Researcher: The target is ribosome-binding factor A, with this sequence: MQGKRLERVNQLIKEEISMLLQRELKDPRLGFVTVTEVDVTTDLKHAKVYVSVLGSEEQWASSFQALQSARGFVSNWLRRHLDLRATPEIAFRPDRSMEHAAHIQSLLAELRGKPDGERAEP

The starting minibinder is: SRAARRRRYTRELWRLFGLNEEVWDLYVEASQAGDGEREEALRRVLRVLDRMIDETAAKLQAA

Co-folded model of the target and the binder:
């Protein structure tokens, strides 16, 4: 029962923050950012918001700096647009899972396709 | 070189982001335990980290 409630709150926050980042936040440091997951605490006081950025390491850092600067704005937005008893304090987290998966697939492809990689070691 | 300085500042930003994540987790733990003194102390550390992040980002922009 509590798990379904938290899942619903996580989804509501994810949708609202996604819309906010797309439509309302006008920060030139913010690149192409996707909210991938939200993990709110059971007391609804704190939430981790996982984001993925398309781009270079500098674009990741630039986008992340913009997000960190906007935490207060995001919290206030949630307070005004979600009818929650408590508005969680937000922490943004990088989600590098797609990069890790792509990197692993690249390494696996090198091992399978590498002619020298199938030779016996000296 | 300019590219080397920018890469260095970018790495420093990621180090600071990681430290911020660790301190944030402690801050949430203090909040959930009802330890107001520890929570407030950790909030002050988070403010220092925010300032350090802003300063490092400014160096990156200027590099």
């Amino acid at each position: 029962m509590q798990g379904k409630r938290l899942e619903r709150v996580n989804q509501l926050i994810k949708e609202e923050i996604s819309m906010l980042l797309q439509r309302e936040l006008k920060d030139p440091r913010l690149g192409f950012v996707t909210v991938t997951e939200v993990d709110v605490t059971t007391d609804l006081k704190h939430a981790k918001v996982y984001v993925s950025v398309l781009g270079s390491e500098e674009q990741w850092a630039s986008s992340f700096q913009a997000l960190q600067s906007a935490r207060g704005f995001v919290s206030n937005w949630l307070r005004r647009h979600l009818d929650l008893r408590a508005t969680p304090e937000i922490a943004f987290r990088p989600d590098r899972s797609m990069e890790h998966a792509a990197h692993i697939q690249s390494l696996l492809a090198e091992l399978r396709g590498k002619p020298d990689g199938e030779r016996a070691e000296p | 070189s300019r590219a080397a300085r920018r890469r260095r500042y970018t790495r420093e930003l990621w180090r600071l982001f990681g430290l911020n994540e660790e301190v944030w987790d402690l801050y949430v733990e203090a909040s959930q335990a009802g330890d107001g003194e520890r929570e407030e102390a950790l909030r002050r550390v988070l403010r220092v980290l925010d300032r350090m992040i802003d300063e490092t980002a400014a160096k990156l922009q200027a590099a």

Modeller: All structures and binding effects here are computed, not measured.

Researcher: Might D to W at binder position 25 be expected to bind the target more poorly?

Modeller: Yes, far poorer binding is expected. In the starting design, our template, D25 on helix 1 forms salt bridges with the target's K48 and R93. The mutant cannot be placed reliably, probably because tryptophan removes the negative charge that suits this basic patch.

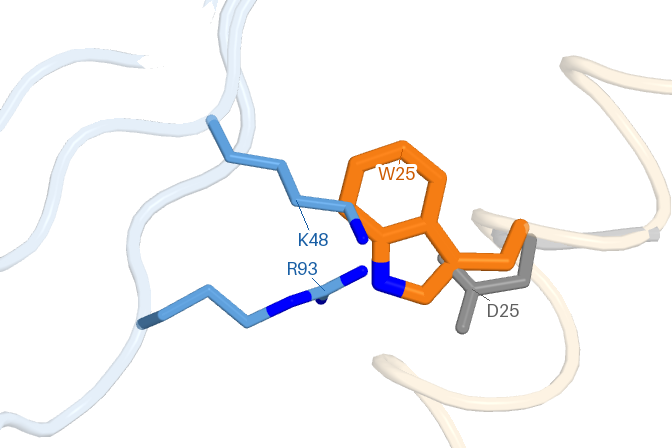
D to W at position 25, overlaid on the template's pose, with the old side chain gray, the new one orange and target K48 and R93 blue. Each close-up shows one of several predicted models, with close polar atoms joined by dashes; the text follows the consensus of the predictions, so the two can differ.

Researcher: I only have budget for improvements. Does A to G at position 57 qualify?

Modeller: It qualifies; predicted binding goes up, and this becomes the template. The alanine on helix 2 rests against target Q65, which glycine only grazes, while binder Q61 gains contact with target R29. Losing the methyl group may let this end of the helix settle more comfortably.

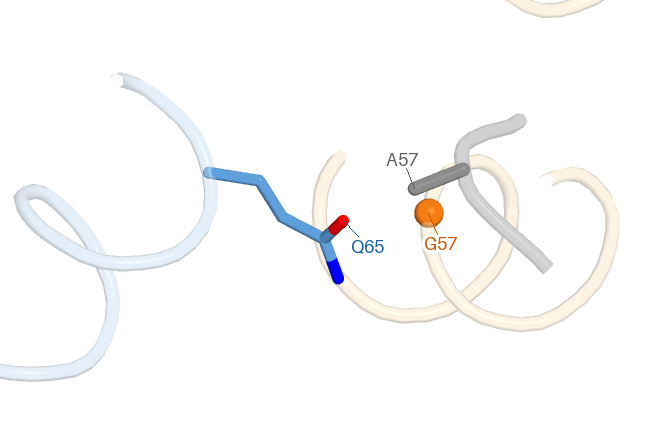
A to G at position 57, beside target Q65.

Researcher: Characterise the effect of T to H at position 10.

Modeller: Unfavourable: predicted binding suffers, so threonine stays. Histidine keeps the contact with target E57 and hydrogen-bonds to its backbone, and binder L13 meets target Q65. However, binder W14 loses its hydrogen bond to E57, so the larger ring may disturb its neighbours' fit.

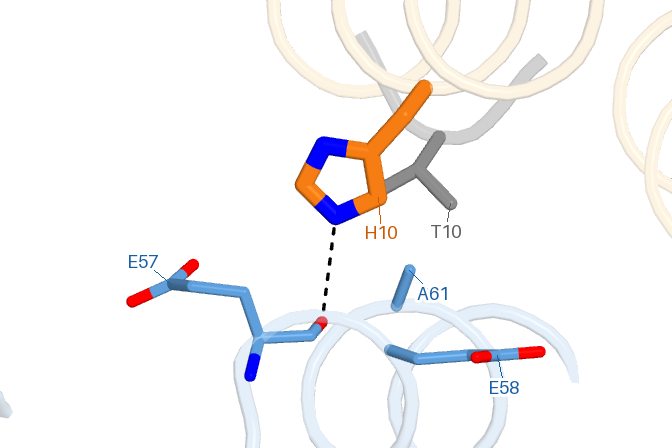
T to H at position 10, with target E57, E58 and A61.

Researcher: Does D to Q at position 25, with S to K at 31, leave the target bound more firmly?

Modeller: No, far less firmly in the prediction, and neither is kept. No dependable binding arrangement emerges. Glutamine lacks the charge that pairs with target K48 and R93, and lysine puts a positive charge where serine skims target K45 and H46. Either could be responsible.

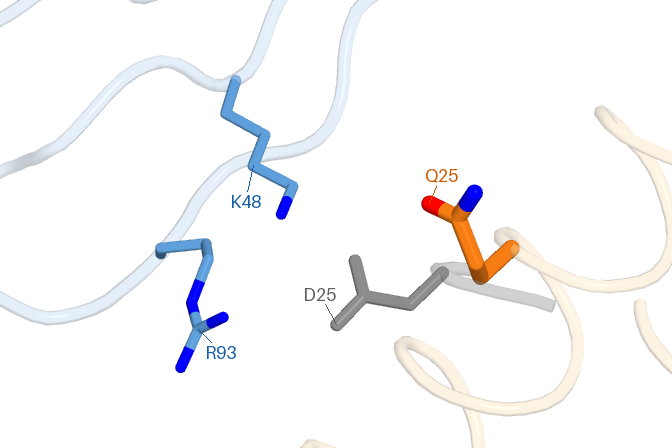
D to Q at position 25, with target K48 and R93.

Researcher: Would you expect W to D at position 24 to help the binder engage?

Modeller: No, it should hinder engagement. The template's tryptophan lies against target H46, K48 and A91. Aspartate trades that for a salt bridge to target R93, while binder Y27 and S31 pick up contacts with H46. These apparently cannot replace the broad ring, so W24 stays.

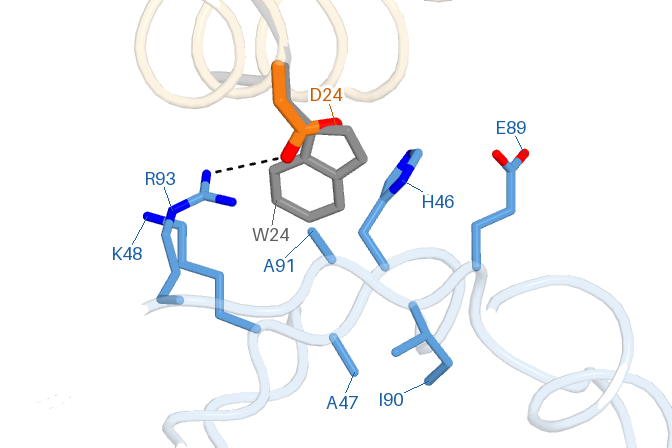
W to D at position 24, with target H46, K48, A91 and R93.

Researcher: Might W to E at the same position bind more poorly than the template?

Modeller: Yes, poorer binding is expected, and the template stands. The longer glutamate forms salt bridges with target R71 and R93, and binder Y27 and S31 again meet target H46. Both acidic mutants suggest that packing matters more here than added charge pairing.

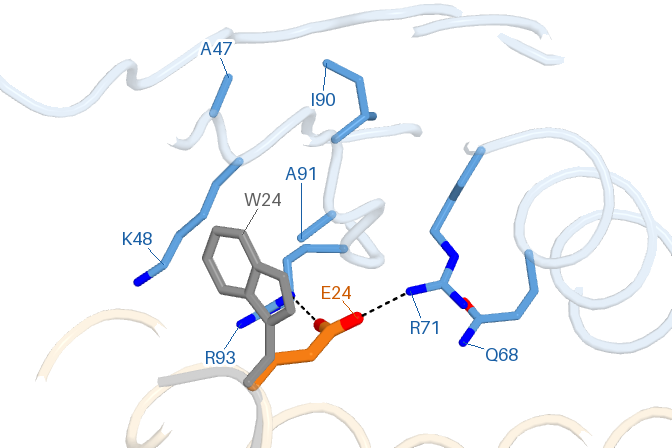
W to E at position 24, with target K48, R71, A91 and R93.

Researcher: Does N to Y at position 20 qualify as an improvement?

Modeller: It doesn't; predicted binding is about flat, so asparagine stays. It hardly reaches target Q68, whereas tyrosine hydrogen-bonds to target R71. That bond may be worth little more than the bonds to water it replaces.

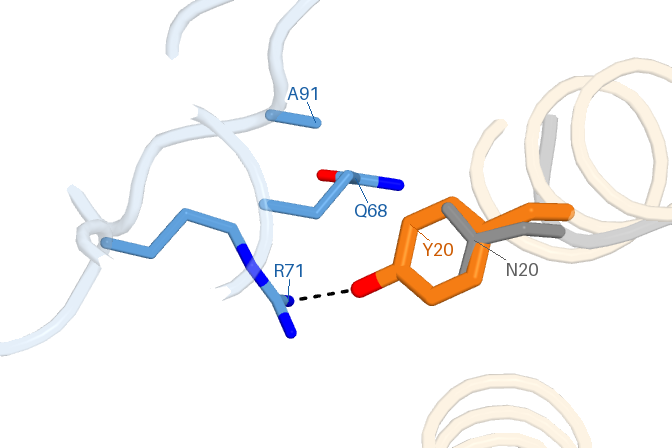
N to Y at position 20, with target Q68, R71 and A91.

Researcher: How would you characterise F to P at position 17?

Modeller: Strongly unfavourable: predicted binding falls sharply, and F17 is retained. Its ring sits against target F64 and Q65, while the mutant has no convincing docked position. Proline removes that aromatic surface and probably distorts helix 1 too.

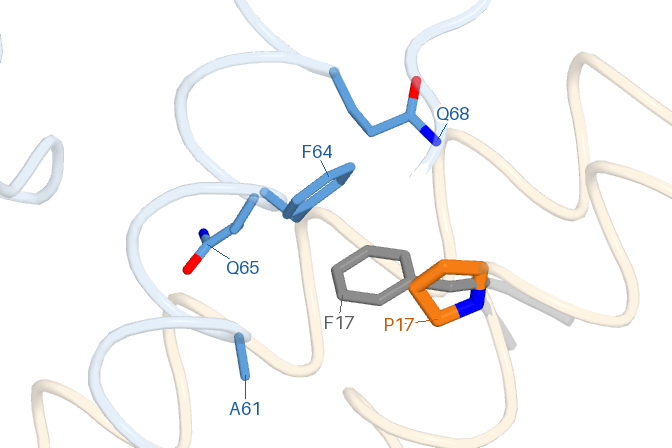
F to P at position 17, overlaid on the template's pose, with target A61, F64, Q65 and Q68.

Researcher: Does W to M at position 14 leave the target held more firmly?

Modeller: Yes, more firmly as modelled, making this the template. Tryptophan hydrogen-bonds to target E57 and touches W60, A61 and P94. Methionine keeps only A61, while binder E21 gains contact with P94. A slimmer, flexible side chain may let the helix seat better.

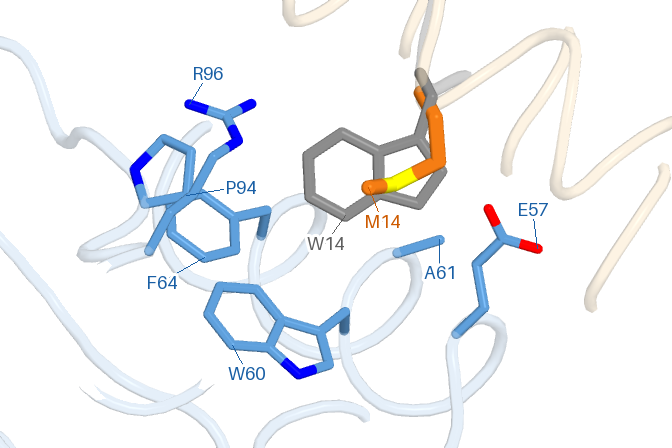
W to M at position 14, with target E57, W60, A61 and P94.

Researcher: Would R to A at position 11, with F to M at 17, help engagement?

Modeller: No, the pair should hinder it, so both are left out. Neither residue at position 11 steadily contacts the target. Methionine at 17 keeps target F64 and Q65 but loses A61. That thinner packing is a plausible cause, though the mutations are not separated.

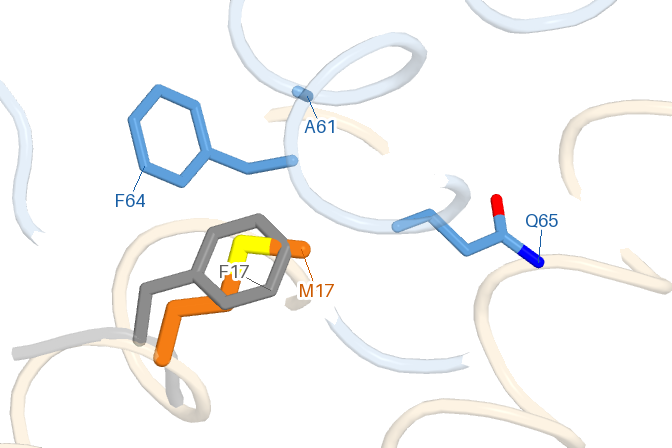
F to M at position 17, with target A61, F64 and Q65.

Researcher: Might L to A at position 19 weaken binding?

Modeller: No; predicted binding is similar, and the template keeps leucine. Neither side chain has a lasting contact with the target, which probably explains the tolerance.

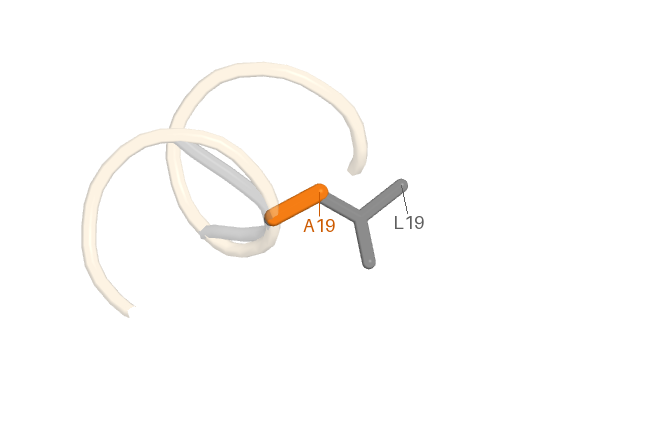
L to A at position 19, with the template overlaid on the mutant's pose and no target residue close enough to draw.

Researcher: Does V to S at position 28, with S to Q at 31, earn a place in my budget?

Modeller: It doesn't; predicted binding drops steeply, with no trustworthy placement on the target. Valine offers target H46 a nonpolar surface that serine would largely remove. Glutamine might also crowd target K45 and H46, so the cause could lie at either position.

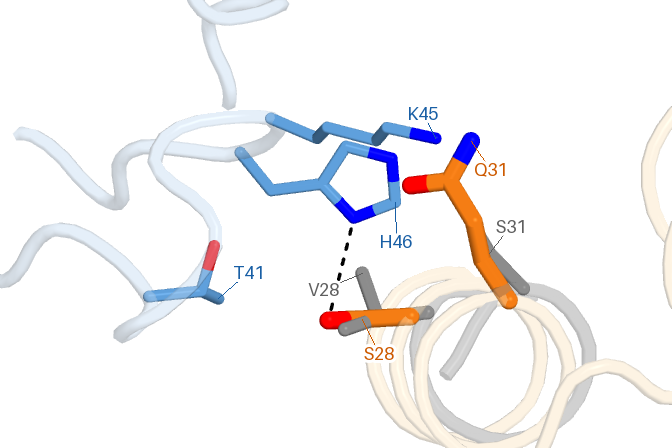
V to S at position 28 and S to Q at 31, with target T41, K45 and H46.

Researcher: Characterise Y to Q at position 27 together with L to V at 60.

Modeller: Unfavourable: modelled binding suffers, and neither carries forward. Tyrosine leans on target E89 and hydrogen-bonds to it; glutamine bonds to target H46 instead. Leucine contacts target E58, whereas valine merely brushes Q65. Binder W24 also exchanges target E89 and I90 for K48, and binder L13 loses target A61. Either smaller side chain could be loosening the fit.

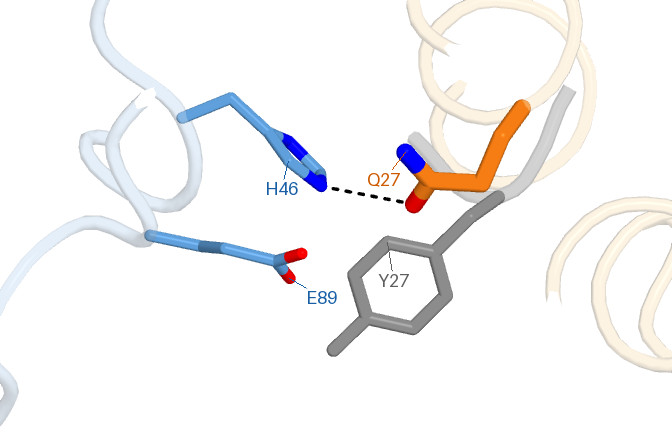
Y to Q at position 27, with target H46 and E89.

Researcher: Is the target bound more firmly with F to G at position 17?

Modeller: No, a far weaker hold is predicted, so F17 stays. Glycine keeps none of the ring's contacts with target A61, F64 and Q65. Together with the proline and methionine mutants, this suggests the patch needs a large hydrophobic partner.

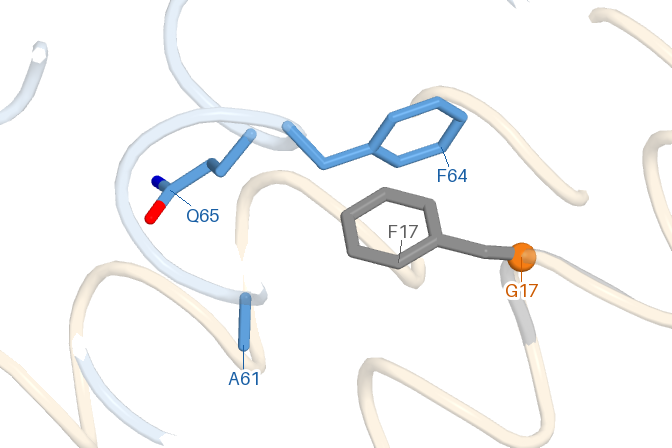
F to G at position 17, with target A61, F64 and Q65.

Researcher: Would you expect G to F at position 57, with Q to Y at 61, to help?

Modeller: No, they should greatly hinder engagement, and the template stands. Phenylalanine presses on target A61 and Q65, while tyrosine gives up target R29 for glancing contacts with A61, S62 and Q65. The binder shifts, and its L13, M14 and F17 all lose target A61, although M14 gains target W60 and binder W24 gains target K48. Added bulk on helix 2 may displace helix 1.

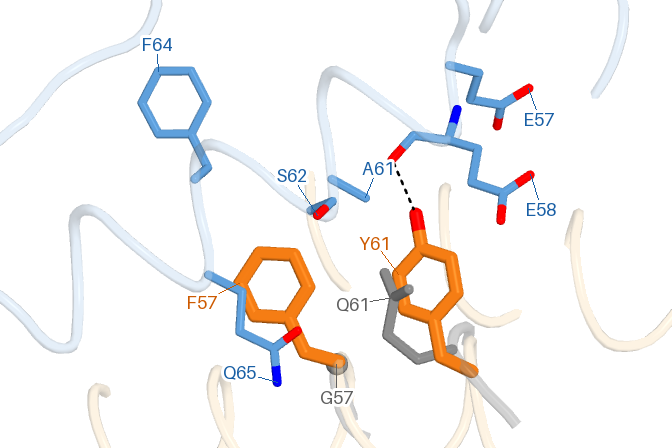
G to F at position 57 and Q to Y at 61, with the template overlaid on the mutant's pose, near target A61, S62 and Q65.

Researcher: Might E to Q at position 21, with S to T at 31, bind more poorly?

Modeller: Yes, much poorer binding is expected, so neither is adopted. Glutamine preserves the contacts with target R93 and P94 and adds a hydrogen bond to R93, but loses the salt bridge to target R96. Threonine settles against target H46, and binder M14 reaches target W60. The lost charge may outweigh these gains, but threonine could also contribute.

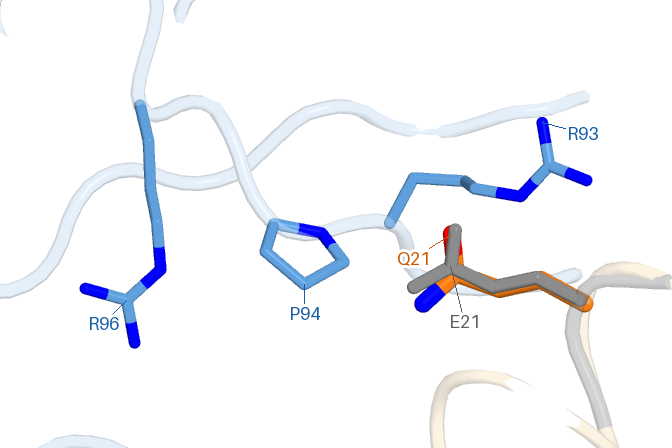
E to Q at position 21, with target R93, P94 and R96.

Researcher: Does R to A at position 7, with V to R at 45, qualify for my budget?

Modeller: It qualifies; predicted binding goes up, and both join the template. Neither position, on helices 1 and 2 respectively, steadily touches the target before or after. Binder M14 gains target W60, but it does so in some poorer mutants too, so the contacts don't explain this result.

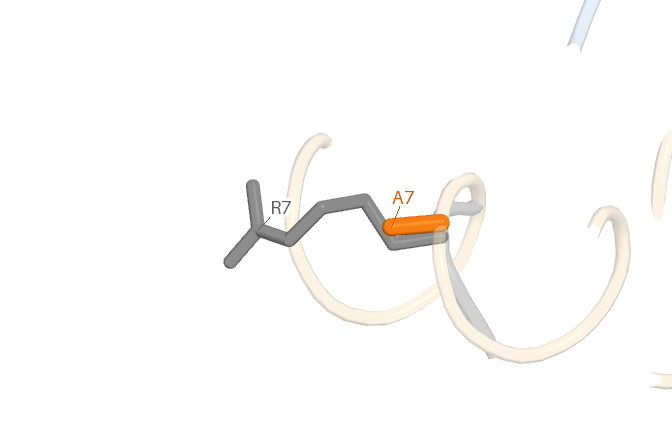
R to A at position 7, with no target residue close enough to draw.

Researcher: Which design ranks best overall?

Modeller: The one combining R to A at 7, W to M at 14, V to R at 45 and A to G at 57. It is predicted to bind far better than the start, with a confidently modelled interface: SRAARRARYTRELMRLFGLNEEVWDLYVEASQAGDGEREEALRRRLRVLDRMIDETGAKLQAA

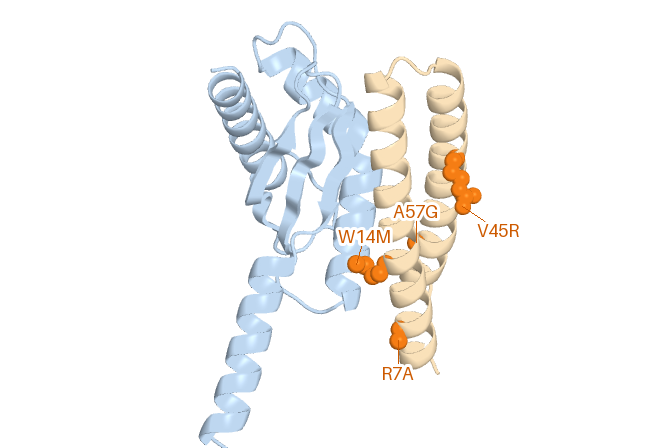
The final complex, with the target pale blue, the binder pale orange and side chains that differ from the start as orange spheres.

Researcher: What does this target want from a binder?

Modeller: The predictions favour aromatic packing from helix 1: F17 against target A61, F64 and Q65, and W24 against target H46 and A91. They favour an acidic residue at 25 facing target K48 and R93, methionine over tryptophan at 14, and glycine over alanine at 57.

Paired mutations suggest, less certainly, keeping binder E21 near target R93 and R96, Y27 on target E89, and nonpolar V28 and L60 on target H46 and E58 respectively. The predictions argue against stripping the ring from 17, putting acids at 24, neutralising 25, or adding bulk at 57 and 61 together. They also discourage trading established packing for an extra hydrogen bond or salt bridge.